Nanobody mutations against a Clostridium DUF3846 protein

The target is a DUF3846 domain-containing protein from Clostridium.

Target sequence: MNVIVVKTNDTYQIVNINNDYRELQNIVGGLIEPVHPTIAYQTEMLLPGTLFIVDEEGLLKEKALNKFGTVLYNGNALNYYPIVGDLILIAETIHMEDFRGLTDEEIDQFKVRLKAFGIKEVSTDGKED

Starting nanobody, numbered sequentially along the chain: QLQLQESGPGLVKPSETLSLTCTVSGGSISFQVSLWGWIRQPPGKGLEWIGHIIVGVHTVYEPSLENRVTISVDTSKNQFSLKLSSVTAADTAVYYCARLGPTLTLDHRGQGTLVTVSS

In silico complex, binder last:
Amino acid sequence: MNVIVVKTNDTYQIVNINNDYRELQNIVGGLIEPVHPTIAYQTEMLLPGTLFIVDEEGLLKEKALNKFGTVLYNGNALNYYPIVGDLILIAETIHMEDFRGLTDEEIDQFKVRLKAFGIKEVSTDGKED
Amino acid sequence: QLQLQESGPGLVKPSETLSLTCTVSGGSISFQVSLWGWIRQPPGKGLEWIGHIIVGVHTVYEPSLENRVTISVDTSKNQFSLKLSSVTAADTAVYYCARLGPTLTLDHRGQGTLVTVSS
């Protein structure tokens, strides 16, 4: 399944992984926490049926700020709940029982938002767009 | 109701810095995820995106202008600004400040201000 990893260094990468919670844990570097921020849907920064995943203990581990995630969660710079560490843009099934990969359309729509946020793609060949 | 108004000198000499300020009223520039940007329209041409700021997050610039452009914000005055250095006659345009959506769609804009680069 395809997911987008948004890193704390203002880059992102599209990765293909198995639908396995351990691969998600390896990406975030800890136990996973799914996040459904209401304001991100209201502002259309998250797509319907999508969410982001972070390390559940990222604050305790003193991970770096994820600016994209913090804005998704808070909706403005005046809110003080930081999102930290690398995050995964992913989707879930209708009943929220399982994760699914992003569709090609969902990926294309997130690329527009990430580009507008000044977050640059890093591919396996190192090419930026 | 949200309103944007450009202000600054209408005439700039070649090699100098073009400086404009956008005053936002009817809403806070820090409210929700918003992209605050500058666009321009050179004579006889279409609209050109210069860059934008997401307050407290990033600035993003048109790559061909990146080394000459600075966009900044003053949240206490509810204003954001454009500085474009080393101007030439090619920088003569009507300049607009704007609020952009997450897909860079034009949501609100000012009336525009003509800036002429001339000796």
């Amino acid at each position: 399944m395809n997911v987008i990893v948004v890193k704390t260094n203002d880059t992102y990468q599209i990765v293909n992984i198995n639908n396995d919670y351990r691969e998600l844990q390896n990406i975030v570097g800890g136990l996973i926490e799914p996040v459904h921020p209401t304001i991100a849907y209201q502002t259309e920064m998250l797509l319907p049926g999508t969410l982001f995943i972070v390390d559940e203990e990222g604050l305790l581990k003193e991970k770096a700020l994820n600016k994209f995630g913090t804005v998704l969660y808070n909706g403005n710079a005046l809110n003080y709940y930081p999102i930290v560490g690398d995050l995964i843009l992913i989707a879930e099934t209708i009943h929220m029982e399982d994760f699914r990969g992003l569709t090609d359309e969902e990926i294309d729509q997130f690329k527009v938002r990430l580009k507008a946020f000044g977050i640059k793609e890093v591919s396996t060949d190192g090419k930026e767009d | 109701q949200l309103q944007l108004q450009e202000s600054g000198p209408g005439l700039v000499k070649p090699s100098e810095t073009l400086s404009l300020t956008c005053t936002v009223s009817g809403g806070s520039i820090s409210f929700q995820v918003s992209l605050w940007g500058w666009i321009r329209q050179p004579p006889g041409k279409g609209l050109e995106w210069i860059g934008h700021i997401i307050v407290g997050v990033h600035t993003v610039y048109e790559p061909s202008l990146e080394n000459r452009v600075t966009i900044s914000v003053d949240t206490s005055k509810n204003q954001f600004s454009l500085k474009l250095s080393s101007v030439t006659a090619a920088d003569t345009a009507v300049y607009y400040c704007a609020r952009l959506g997450p897909t860079l769609t034009l949501d609100h804009r000012g009336q525009g201000t003509l800036v002429t680069v001339s000796s």

All structures and all gains or losses in binding described here are computed predictions, and none has been checked by experiment.

Problem 1. The starting nanobody is the current lead. Its F31 grazes target N76, its V57 rests against target K67 and F117, and its P102 lies on target M45. What does F31Y+V57E+P102L do?

Solution. The predicted effect is negative, and the mutations are dropped. The variant cannot be placed reliably on the target, so its contacts are unknown, and none of the three changes can be singled out.

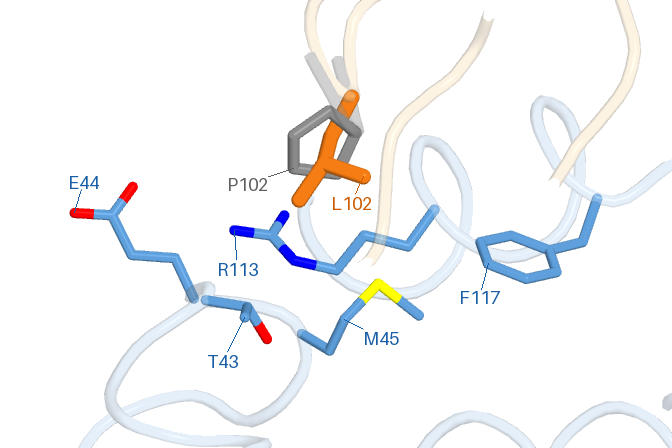
P102L is shown with the old side chain in gray, the new one in orange, and target T43, E44, M45, R113 and F117 in blue. Throughout, dashed lines are the polar contacts of just the one model drawn; the description keeps to bonds found in a majority of the models.

Problem 2. Binder L35, in CDR1, sits against A116 in a target helix. How does L35V fare?

Solution. It is predicted to be severely damaging, so leucine stays. No dependable bound structure emerges. Valine is shorter and branches nearer the backbone, so it may fail to reach the small side chain of the target alanine.

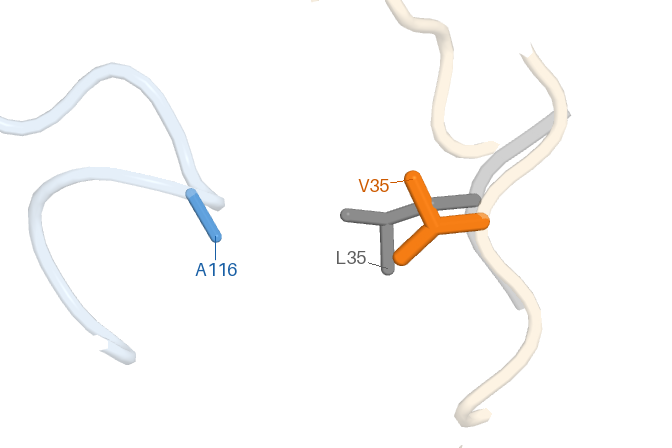
L35V is laid onto the earlier design's pose beside target A116.

Problem 3. In CDR3, binder T103 touches V112 of the same target helix. What follows from T103Y?

Solution. The predicted effect is strongly negative, and the current lead stands. The variant's position on the target is uncertain. Plausibly, a spot that accommodates threonine against the helix has too little room for an aromatic ring.

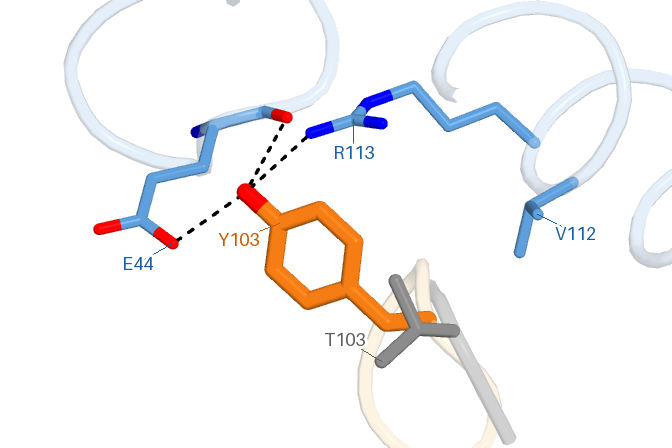
T103Y appears with target E44, V112 and R113.

Problem 4. Binder H52, in CDR2, leans on target A116 and hydrogen-bonds to its backbone. What happens with H52I?

Solution. This round is predicted to be very damaging, and histidine is retained. There is no trustworthy complex to inspect, but an isoleucine side chain cannot form a hydrogen bond. Losing that polar anchor probably costs more than a hydrophobic replacement can repay.

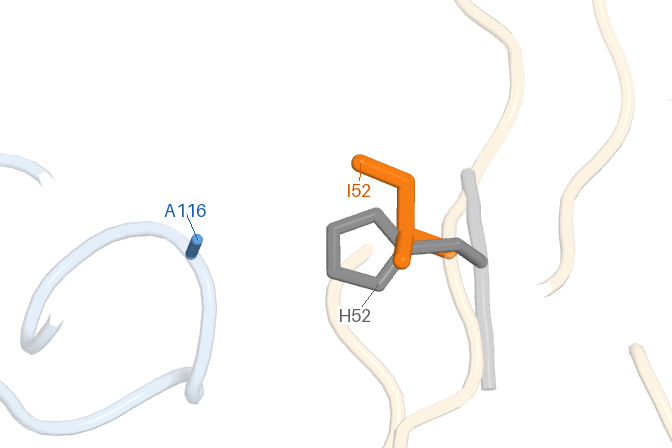
H52I is superimposed on the earlier design's pose, next to target A116.

Problem 5. Binder S30 only brushes target N76, while binder L35 and T103 meet target A116 and V112, respectively. How does S30Q+L35I+T103Y compare with the current lead?

Solution. A large negative effect is predicted, and the set is discarded. Its binding arrangement is unresolved. T103Y is very unfavorable alone and could account for the result, so little can be learned about S30Q or L35I.

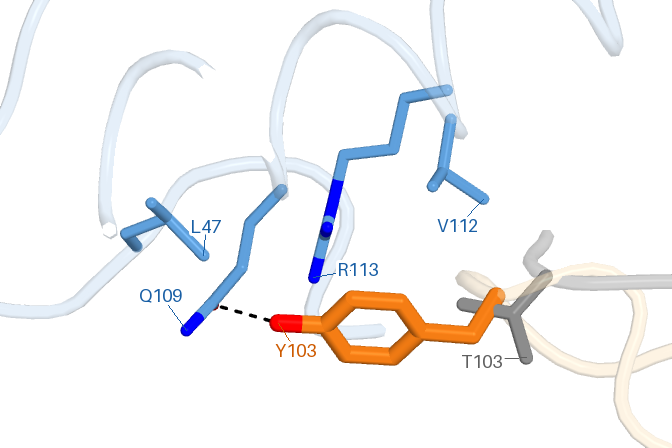
T103Y is drawn among target L47, Q109, V112 and R113.

Problem 6. Binder L104, in CDR3, also lies against target A116. What is the effect of L104Y?

Solution. The mutation is predicted to be highly damaging, so L104 remains. No new contacts can be assigned with confidence. Tyrosine's rigid ring and polar tip may fit poorly where several binder side chains gather around one alanine.

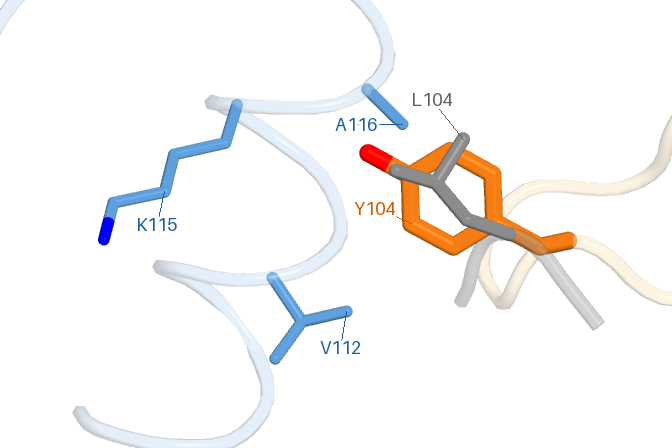
L104Y is shown with target V112, K115 and A116.

Problem 7. Binder Q32 touches target I39 and T43. Binder V33 nestles among target M45, V71, G75 and F117, with a backbone-to-backbone hydrogen bond to G75, and binder I54 meets target F117. What comes of Q32T+V33N+I54M?

Solution. The predicted effect is sharply negative, and nothing is carried forward. The variant has no well-defined placement. Putting polar asparagine into the largely hydrophobic surroundings of binder V33 is a reasonable suspect, although this round does not isolate it.

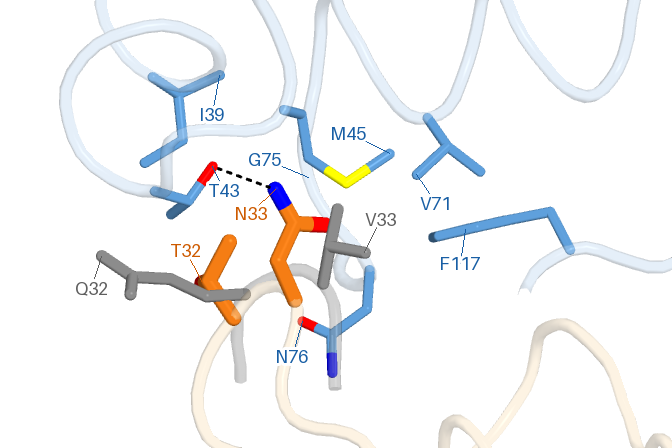
V33N and Q32T appear with target I39, T43, M45, V71, G75, N76 and F117.

Problem 8. Binder I54, in CDR2, presses on target F117. How does I54W perform as a single mutation?

Solution. Tryptophan is predicted to be severely damaging, and the current lead is unchanged. Without a reliable complex the reason is tentative, but its bulk may crowd the site. A nearby target phenylalanine does not guarantee room for another aromatic side chain.

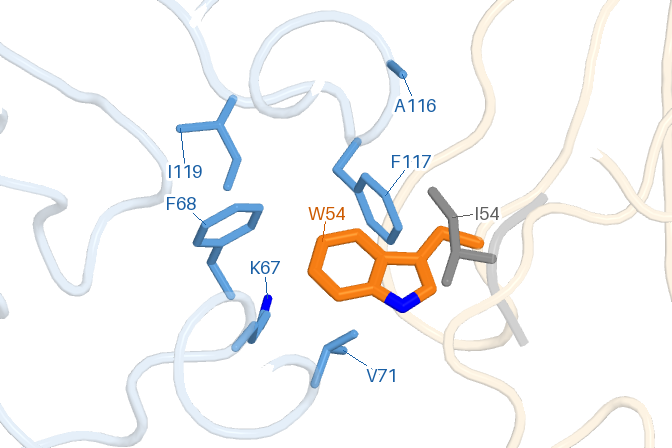
I54W is drawn with target K67, F68, V71, A116, F117 and I119.

Problem 9. Binder S30 skims target N76, binder V33 sits among target M45, V71, G75 and F117, and binder I54 touches that same F117. What does S30M+V33W+I54L bring?

Solution. Its predicted effect is negative, so the set is left behind. How this variant would sit on the target is unclear. Tryptophan may be too large for the space valine occupies, though either accompanying mutation could contribute.

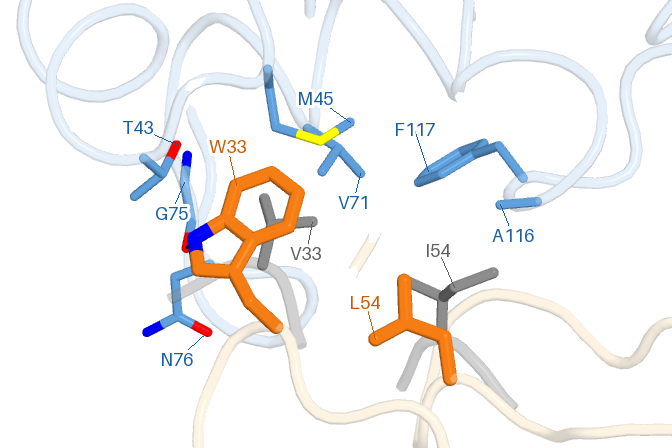
V33W and I54L are shown with target T43, M45, V71, G75, N76, A116 and F117.

Problem 10. Binder P102, in CDR3, contacts M45 in a target loop. What results from P102V?

Solution. The mutation is predicted to be advantageous, and this variant becomes the current lead. V102 keeps the contact with target M45 and also reaches target E44 and R113, while binder V33 gains a contact with target T43. A compact, branched side chain seems to fill this spot better, and removing proline's constraint may help CDR3 settle. Leucine, tried here in round 1 alongside other mutations, cannot be judged separately.

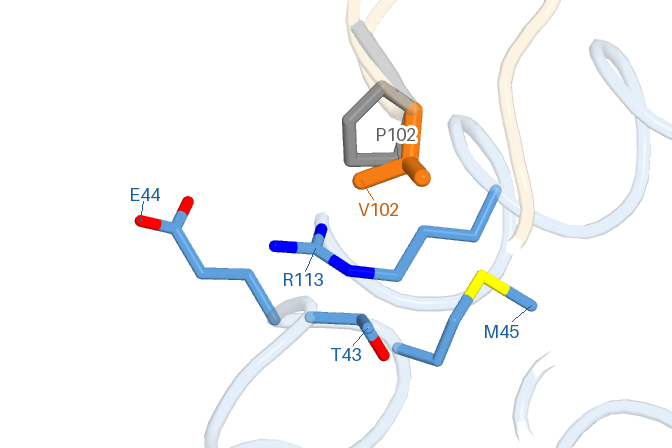
P102V appears beside target T43, E44, M45 and R113.

Problem 11. In the current lead, binder H58 of CDR2 rests on target F117 and hydrogen-bonds to its backbone. How does H58N fare?

Solution. The predicted effect is positive, and H58N joins P102V in the current lead. Asparagine preserves the hydrogen bond but gives up the packing against target F117. Next door, the backbone of binder V57 gains a hydrogen bond to target K67. The smaller side chain may allow the loop to shift enough to make that bond.

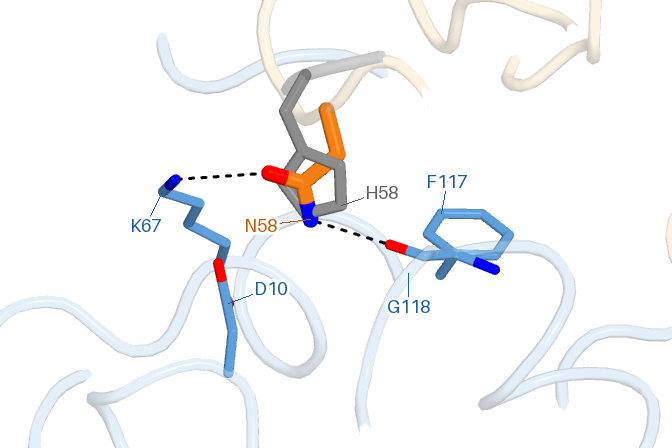
H58N is shown with target D10, K67, F117 and G118.

Problem 12. Binder L35 touches target A116, binder N58 hydrogen-bonds to the backbone of target F117, and binder L106 in CDR3 has no lasting contact with the target. What is the outcome of L35F+N58H+L106V?

Solution. Together they are predicted to be advantageous. The current lead now carries L35F+P102V+L106V, with histidine back at position 58. Binder F35 spans target A116 and F117, H58 both hydrogen-bonds to and rests on target F117, and V106 still makes no steady contact.

Elsewhere, binder Q32, V60 and T103 gain contacts with target I39, G118 and R113, respectively. Binder V33 loses touch with target F117, and the backbone hydrogen bonds from binder F31 to target N76 and from binder V57 to target K67 disappear. Phenylalanine's longer reach is an appealing explanation, consistent with the poor showing of the shorter valine, but the credit belongs to the whole set.

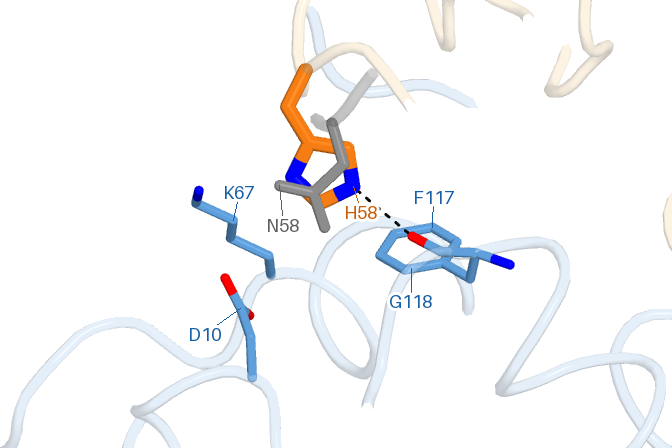
N58H is drawn with target D10, K67, F117 and G118.

Problem 13. Binder Q32 now meets target I39, binder I54 meets target F117, and binder T103 lies along target V112 and R113. What happens with Q32I+I54Y+T103Q?

Solution. The combination is predicted to be very damaging and is not kept. It yields no credible binding geometry. The result echoes those of I54W and T103Y, suggesting limited room at both positions, but the share of each mutation is unknown.

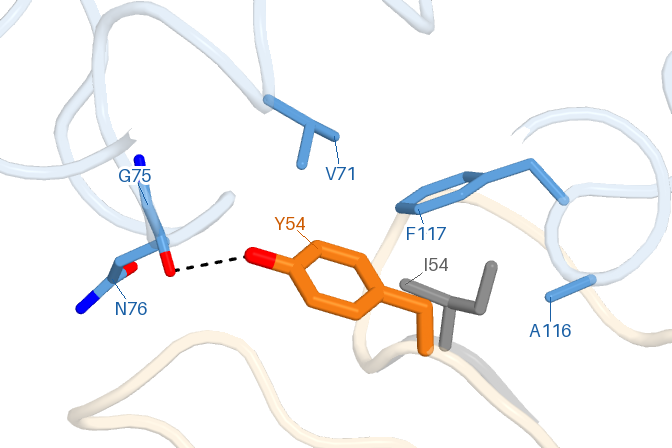
I54Y appears with target V71, G75, N76, A116 and F117.

Problem 14. Binder V102 sits against target E44 and M45 in the current lead. What does V102K do?

Solution. The predicted effect is strongly negative, so valine stays. Lysine touches target E44 and forms a salt bridge with it, but also lies against target R113, bringing like charges close together. The contact with target M45 is lost, as is that between binder T103 and target R113. Repulsion and lost hydrophobic packing probably outweigh the salt bridge, a reminder to consider every neighbor of a new charge.

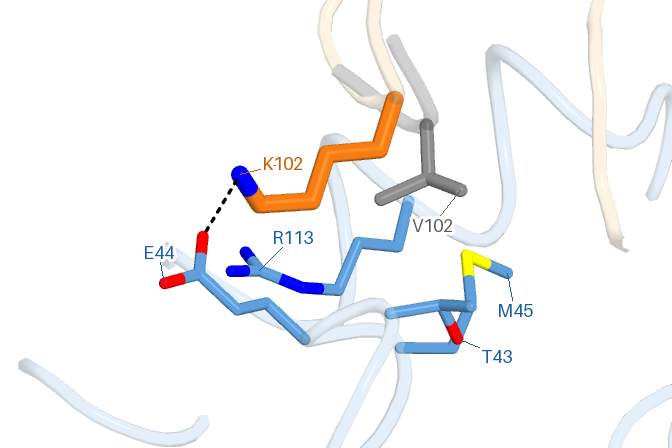
V102K is shown with target T43, E44, M45 and R113.

Problem 15. Binder L104 still rests on target A116. How does L104M compare?

Solution. Methionine is predicted to be tolerated, with essentially no change, and the current lead keeps leucine. M104 contacts target A116 just as L104 does. Taken with L104Y, this suggests that the position accepts a nonpolar chain of about leucine's size more readily than a bulky ring.

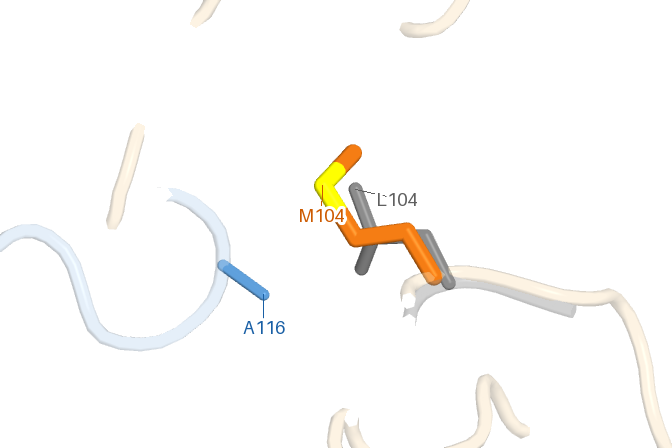
L104M is drawn next to target A116.

The best design in the series is the one from round 12, which differs from the start by L35F+P102V+L106V. Relative to the starting nanobody, the predicted effect is strongly positive, and the interface is modelled with confidence.

Final sequence: QLQLQESGPGLVKPSETLSLTCTVSGGSISFQVSFWGWIRQPPGKGLEWIGHIIVGVHTVYEPSLENRVTISVDTSKNQFSLKLSSVTAADTAVYYCARLGVTLTVDHRGQGTLVTVSS

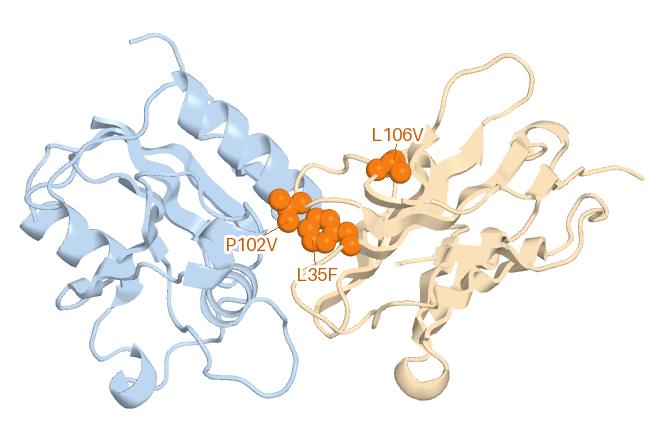
The whole final complex shows the target in pale blue and the binder in pale orange, with side chains that differ from the start as orange spheres.

The predictions favor a binder that closely surrounds target A116 and F117. On the binder, that means a hydrophobic side chain with enough reach at position 35, phenylalanine in the best design, along with a hydrogen-bonding histidine at 52, isoleucine at 54, and leucine or methionine at 104. Position 58 suits a side chain that can hydrogen-bond to the backbone of target F117, as both histidine and asparagine do. Binder V57 and V60 extend this patch to target K67 and G118.

Around that center, compact side chains are favored. Binder V33 fits against target T43 and V71 and pairs its backbone with target G75, while the adjacent Q32 covers target I39. In CDR3, valine at 102 meets target E44 and M45, and threonine at 103 meets target V112 and R113.

The predictions argue against shortening binder position 35 to valine, removing the hydrogen bond at 52, placing large aromatics at 54, 103 or 104, and putting lysine at 102 beside target R113. Polar or very bulky replacements for binder V33 also look unfavorable, though that evidence comes only from combined mutations.